# Shaping a minibinder against an AlpA family phage regulatory protein

The target is an AlpA family phage regulatory protein from Alteromonadales.

Target sequence: MNYKEPTQVQRAKILAASNETETLCHEKEHREITKVSSPTWWRWQHQGKALPNKIKLSSNRSAWRKSSLLWFIHLLESTQKVE

Starting binder sequence: PSLKELNKVLDDFLENIRNYLREKGDSAEIEPSSPEFGYMKILIKNFGLTAEQIIELLMEKVDKGYSDEDQDGMDDFLPKLYDKFIEHEKKLNQ

Co-folded model of the target and the binder:
Amino acid sequence: MNYKEPTQVQRAKILAASNETETLCHEKEHREITKVSSPTWWRWQHQGKALPNKIKLSSNRSAWRKSSLLWFIHLLESTQKVE
Amino acid sequence: PSLKELNKVLDDFLENIRNYLREKGDSAEIEPSSPEFGYMKILIKNFGLTAEQIIELLMEKVDKGYSDEDQDGMDDFLPKLYDKFIEHEKKLNQ
Repeated sequence: MNYKEPTQVQRAKILAASNETETLCHEKEHREITKVSSPTWWRWQHQGKALPNKIKLSSNRSAWRKSSLLWFIHLLESTQKVE
Repeated sequence: PSLKELNKVLDDFLENIRNYLREKGDSAEIEPSSPEFGYMKILIKNFGLTAEQIIELLMEKVDKGYSDEDQDGMDDFLPKLYDKFIEHEKKLNQ
């Protein structure tokens, strides 16, 4: 799967479908949404996998947009529906 | 080297990182002379680990043993440490 950041329309749809609002997610919430551990996520990044953008809040603080994480999971589910 | 010694070094390493980040905040930098490089070298030479294995082990311990606030900083720092260490190692092997 080649992940791409969703458009604003796609973000609105995935938030509505998930009954969520747009927030910034740190590591704990990221794990709760994606069910992927930090070491596994780091290994995927290290391998060059296309993943949701990480937003740098400061030199030592990062986050993800919730809609990006929900979209990532949506795309994983969609690629697994094929027959 | 025993599993107990390995865990003590990993725990000391993480506490050093946590304290450094709390002290320096957004000013925290990574240089080849930093204590973190020393810990990396010890783990590689004395315990036979790769840099990738070390960072993975540290991140697992962070996930299980640190507050959300500390985790955010440490999770951002550890990938930077890996990148800086690998960059430095490549220069030495030129």

Every structure and every effect on binding described here is computed, not measured.

## Around the target's Trp42

Within the binder, P79F lowers the predicted affinity relative to the starting design, our first reference. Binder Pro79, in helix 4, rests against the target's Trp42, whereas the phenylalanine mutant cannot be placed reliably on the target. Possibly the space beside the indole accepts only a compact residue.

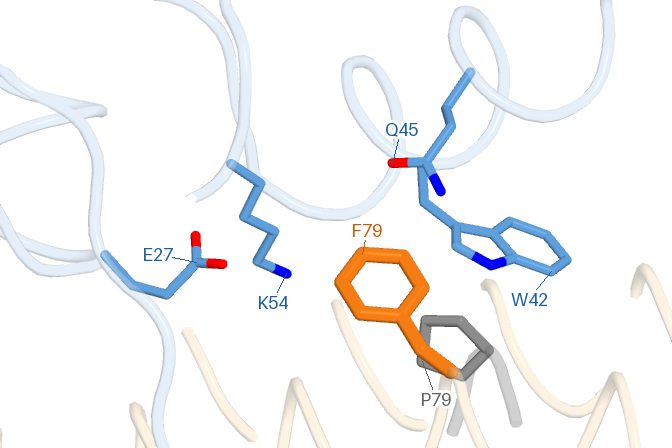
P79F beside target Trp42, Gln45 and Lys54, with the old side chain in gray, the new one in orange and target residues in blue. Throughout, dashed lines are the polar contacts of just the one model drawn; some don't hold up in repeat predictions, and the text doesn't count them.

For E52M, the computed verdict is a gain. Binder Glu52, in helix 3, touches only the target's Trp42, while methionine also reaches its Arg43 and His46. A flexible, uncharged chain probably lies across these flat side chains more comfortably than a carboxylate. Among other shifts, binder Asp76 picks up a salt bridge to target Lys54. This mutant becomes the reference.

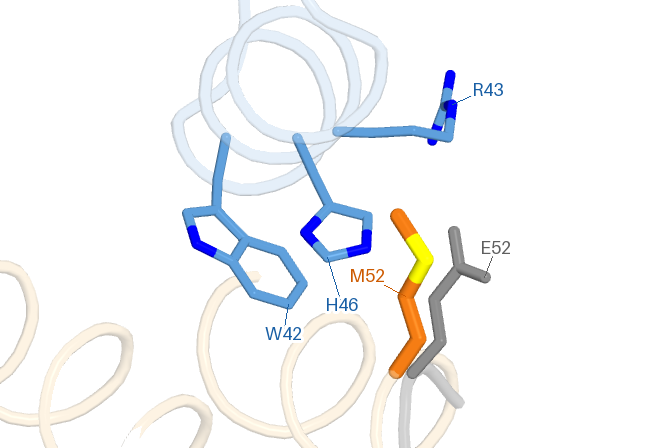
E52M with the target's Trp42, Arg43 and His46.

Carrying M52I, the binder is predicted to hold the target far more weakly than the reference does. No dependable complex emerges to show what becomes of the contacts with target Trp42, Arg43 and His46. Hydrophobicity alone seems insufficient: isoleucine is shorter and branches near the backbone, so it may lack methionine's reach. Methionine stays.

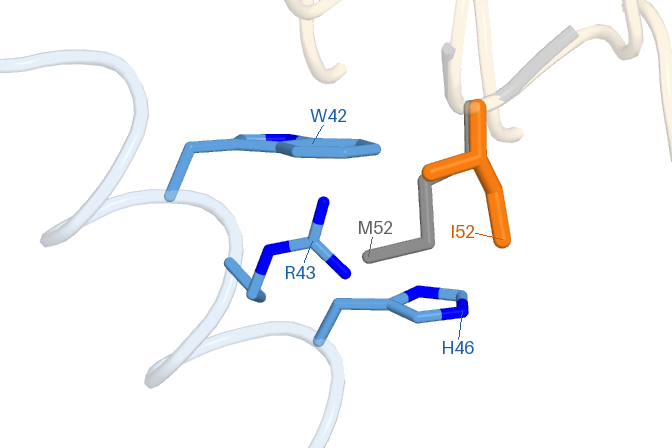
M52I next to target Trp42, Arg43 and His46.

## The target's Asn60 loop and Trp42 helix

In the presence of A28S and D76R, modelled binding is greatly diminished, and the binder's placement becomes uncertain. In the reference, binder Ala28 only grazes target Asn60, but binder Asp76 pairs with the target's Lys54, hydrogen-bonds to its Ser62 and leans on its Asn60 and Arg61. Reversing the charge beside a lysine is the likelier culprit, though the replacements are not separated.

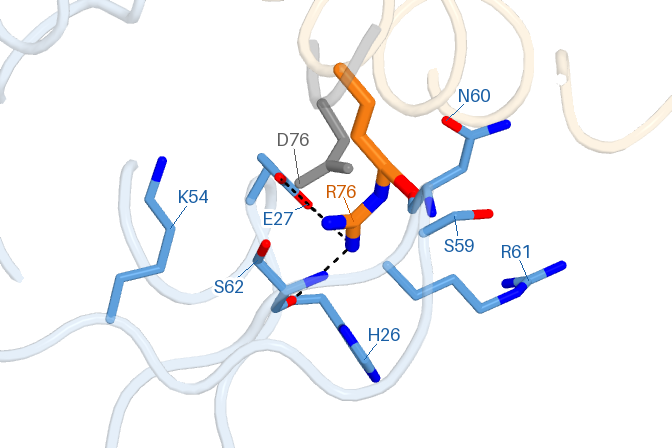
D76R among target Lys54, Asn60, Arg61 and Ser62.

Under S27Q and M59D, the interface is expected to become much weaker, with no trustworthy arrangement of the two proteins. Binder Ser27 hardly meets target Asn60, whereas binder Met59 covers target Pro39 and Trp42. Burying a short, charged aspartate against those rings would plausibly be costly, although the glutamine may contribute too.

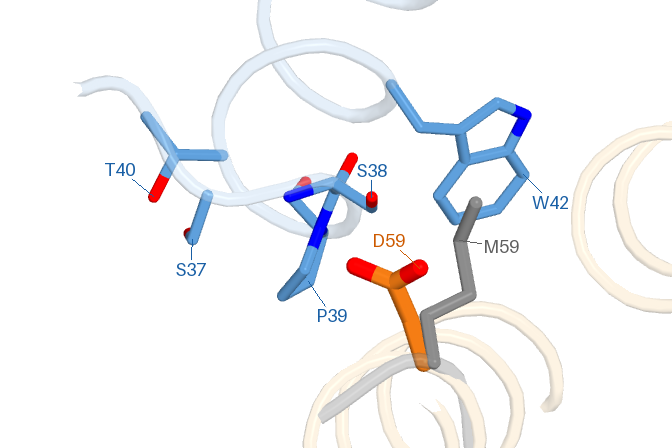
M59D laid onto the reference pose, near target Ser38, Pro39 and Trp42.

Taken together, G25L and P79L appear to disfavor binding strongly in the prediction. The backbone of binder Gly25 hydrogen-bonds to target Asn60; leucine there keeps no lasting contact, and neighboring Asp26 loses its bond to target Ser58. Binder Leu79 still meets target Trp42 and adds Ser38. The loop may need glycine's freedom, or bulk at 79 may displace the helix.

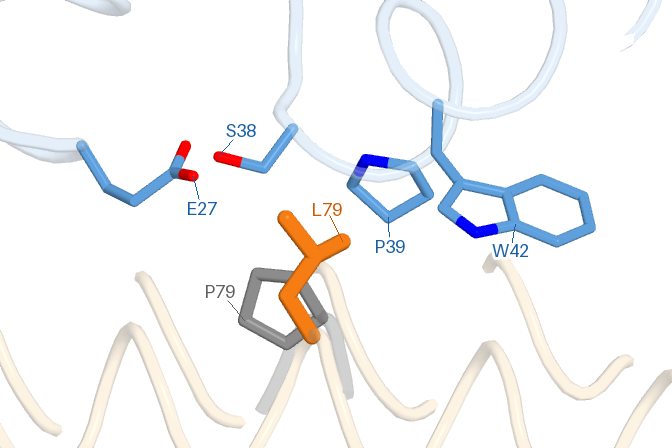
P79L near target Ser38 and Trp42, with the old binder laid onto the new pose.

The Y82L replacement sharply reduces the binder's predicted affinity. Binder Tyr82 lies against target Trp42 and His46, and the leucine mutant finds no convincing position on the target. That suggests these two aromatic side chains prefer a flat ring as a partner. The reference still carries only E52M.

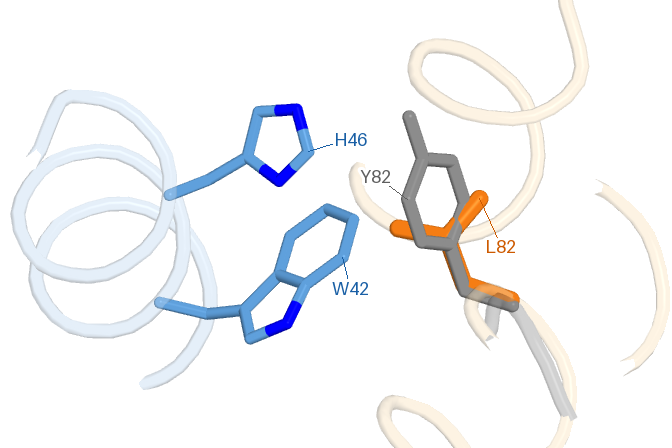
Y82L laid onto the reference pose, beside target Trp42 and His46.

## Along the target's Glu27, Arg31 and Ser38

For M52E with D75Y, the computed verdict is a large loss, without a reliable complex. The first replacement gives up the methionine favored earlier. The second removes binder Asp75, which hydrogen-bonds to target Ser38 but sits near the like-charged target Glu27. Since the starting binder docks with Glu52, the bulky tyrosine probably adds trouble of its own.

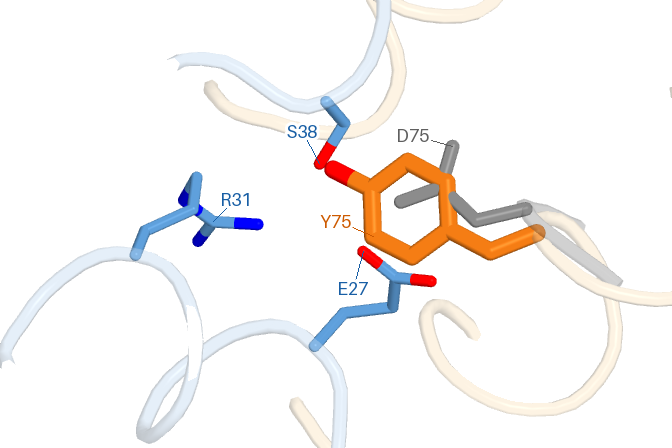
D75Y with target Glu27, Arg31 and Ser38.

Carrying I54V and D75I, the binder forms a far stronger predicted interaction than the reference. Binder position 54 makes no persistent target contact before or after. Binder Ile75 gives up the hydrogen bond but nestles against target Glu27 and Ser38, with no negative charge facing the glutamate. Relief of that repulsion is the natural reading, though an effect of the valine cannot be excluded. Both replacements join E52M in the reference.

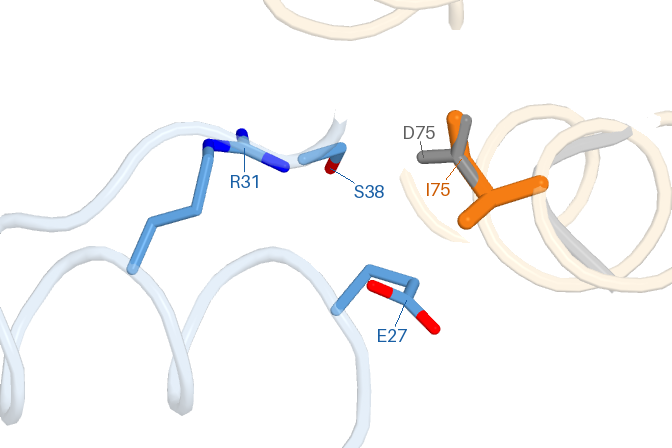
D75I facing target Glu27, Arg31 and Ser38.

With K41R and D63E present, modelled binding is diminished. Binder position 41 stays out of steady contact. Binder Asp63 forms a salt bridge with target Arg31 and hydrogen-bonds to both the side chain and backbone of target Ser38. Glutamate keeps these and touches target Ser37, but loses a backbone hydrogen bond to the arginine. Its extra methylene may strain the fit, though K41R could act indirectly.

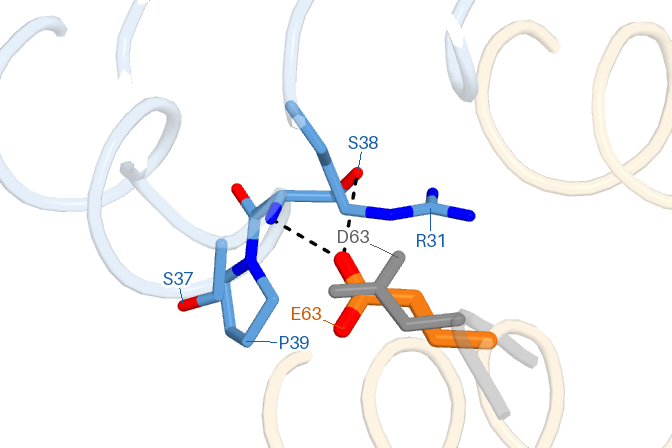
D63E beside target Arg31, Ser37 and Ser38.

Under I75F, the interface is expected to weaken greatly. Like isoleucine, binder Phe75 touches target Glu27 and Ser38, and it extends to Pro39. However, binder Met59 comes away from target Ser38, and binder Asp63 loses its packing against target Arg31. The ring seems to crowd its neighbors, which also fits the earlier tyrosine mutant.

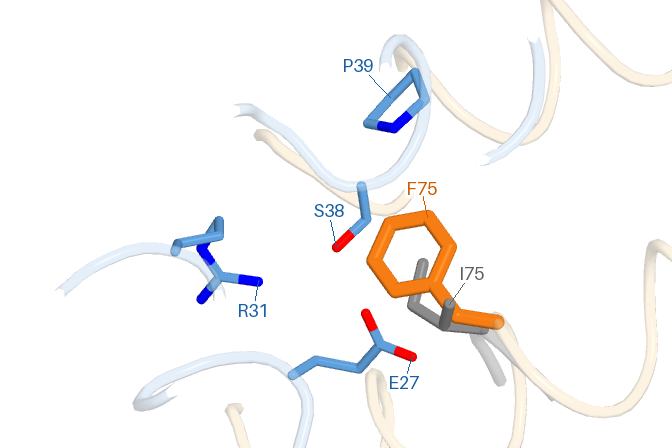
I75F among target Glu27, Arg31, Ser38 and Pro39.

Taken on its own, E60Y appears neutral for predicted binding. Glutamate and tyrosine at binder position 60 both merely brush target Pro39, so this site is probably too peripheral for its chemistry to matter much. The reference keeps glutamate.

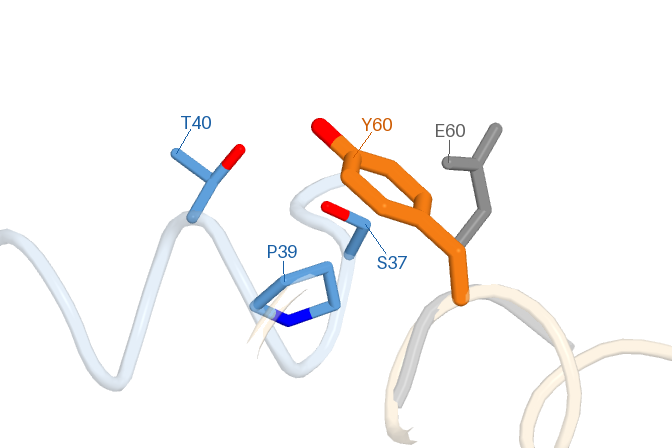
E60Y near target Ser37, Pro39 and Thr40.

## Across the binder's helices 3 and 4

Together, E69D and Y82H leave the binder's predicted affinity about the same. Binder Glu69 scarcely reaches target Arg61, whereas aspartate makes a salt bridge and a backbone hydrogen bond with it. Binder His82 keeps the tyrosine's contact with target Trp42 but loses His46. Either a smaller aromatic ring suffices, or a gain at one site offsets a loss at the other. Neither replacement is kept.

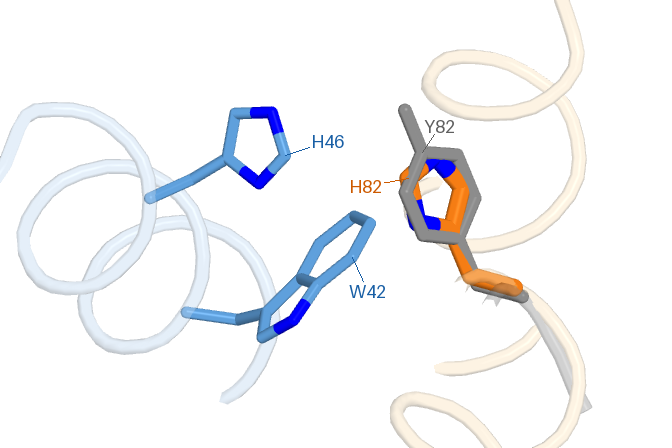
Y82H with target Trp42 and His46.

For D63V, the computed verdict is a heavy loss. Binder Val63 still touches target Arg31, but the salt bridge and all of this position's hydrogen bonds to target Arg31 and Ser38 disappear. A new salt bridge from binder Asp68 to target Lys28 does not compensate. As a single replacement, this is good evidence that the carboxylate's polar network matters.

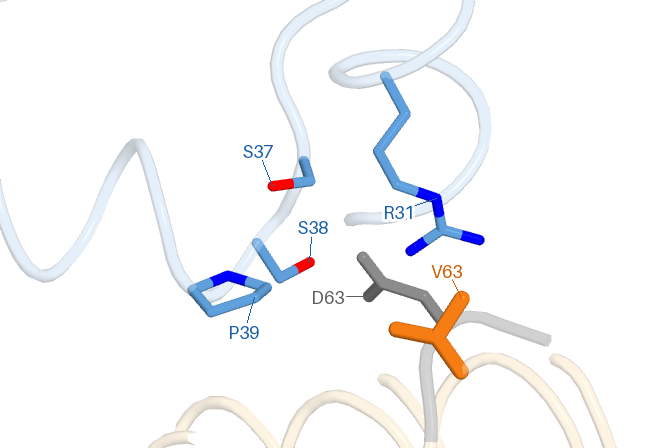
D63V next to target Arg31, Ser37 and Ser38.

Carrying D72Y and Y82T, the binder is predicted to interact far more weakly than the reference. Binder Tyr72 stays on target His26 and spreads onto Arg61 and Ser62, trading aspartate's hydrogen bond to the backbone of target Glu27 for one to that of Ser62. Binder Thr82 loses hold of target Trp42 and His46. The missing ring would echo Y82L, but D72Y may share the blame.

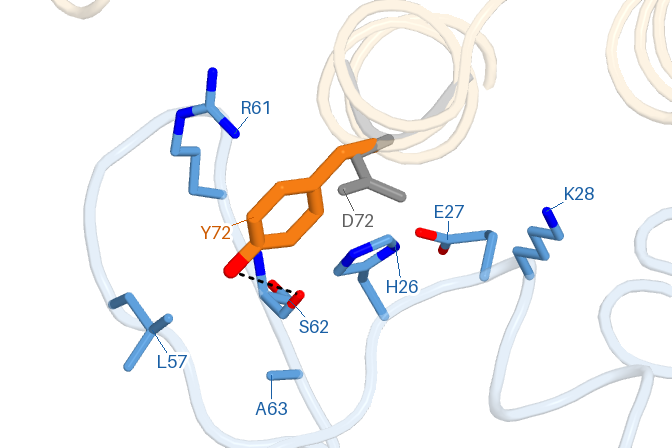
D72Y among target His26, Glu27, Arg61 and Ser62.

In the presence of D63T and I75H, modelled binding falls steeply. Binder Thr63, like valine, merely rests against target Arg31, its hydroxyl recovering none of aspartate's bonds. Binder His75 retains contact with target Glu27 and Ser38 and adds a hydrogen bond to the serine. The loss at 63 could explain the result, leaving histidine's own effect unknown.

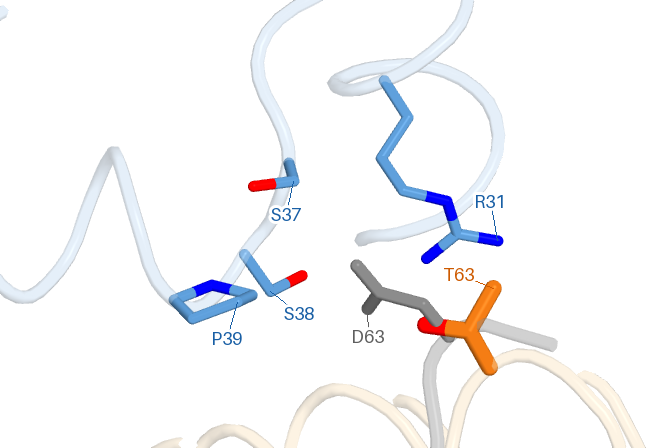
D63T with target Arg31, Ser37 and Ser38.

Under M52Q and D63E, the interface is expected to become weaker. Binder Gln52 touches target Trp42 but not Arg43 or His46, much like the original glutamate. Binder Glu63 again keeps the salt bridge to target Arg31 while losing the backbone hydrogen bond. Either could contribute, and neither is carried forward.

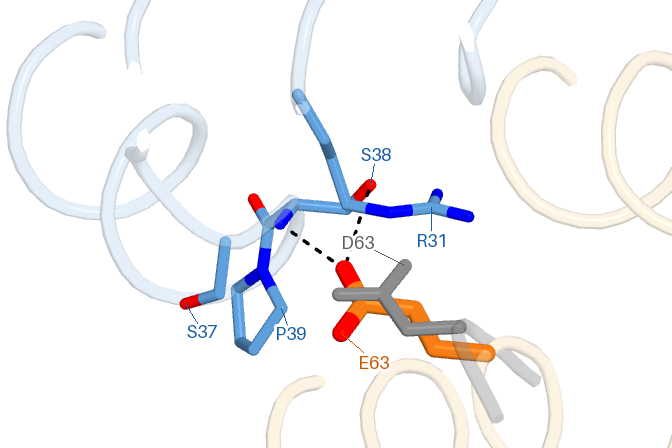
D63E alongside target Arg31, Ser37, Ser38 and Pro39.

## The whole interface

The best design carries E52M, I54V and D75I, and is predicted to bind far better than the start, with a confidently modelled interface.

Final binder sequence: PSLKELNKVLDDFLENIRNYLREKGDSAEIEPSSPEFGYMKILIKNFGLTAMQVIELLMEKVDKGYSDEDQDGMIDFLPKLYDKFIEHEKKLNQ

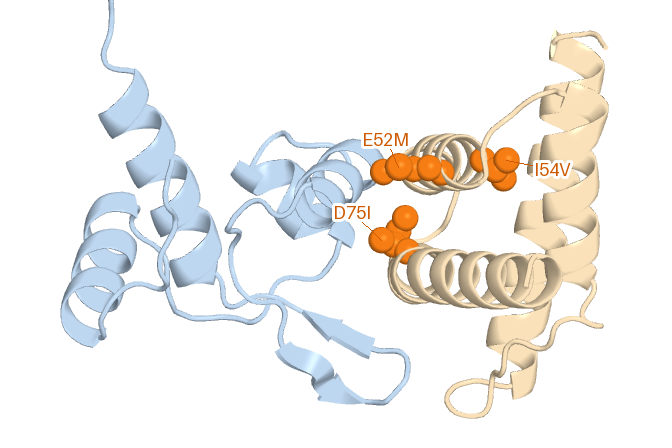
The final complex, with the target in pale blue, the binder in pale orange and side chains that differ from the start as orange spheres.

The predictions favor a binder that surrounds the target's Trp42 with well-fitted, largely nonpolar side chains. On the binder these are flexible Met52, Ile55, Met59, compact Pro79 and an aromatic ring at 82, where tyrosine also reaches target His46.

Beside that patch, they favor aspartate at binder position 63 to engage target Arg31 and Ser38, and a medium-sized, uncharged residue such as isoleucine at 75, facing target Glu27. The best design also retains binder Asp76 against target Lys54 and Ser62, and binder Gly25 and Asp26 along target Ser58 to Asn60, although none of these is tested alone. Binder position 60 looks permissive.

In the binder, the predictions argue against isoleucine at 52, loss of the carboxylate at 63, phenylalanine-sized rings at 75 or 79, and loss of the ring at 82. Less directly, they warn against a negative charge at 59 or a positive one at 76.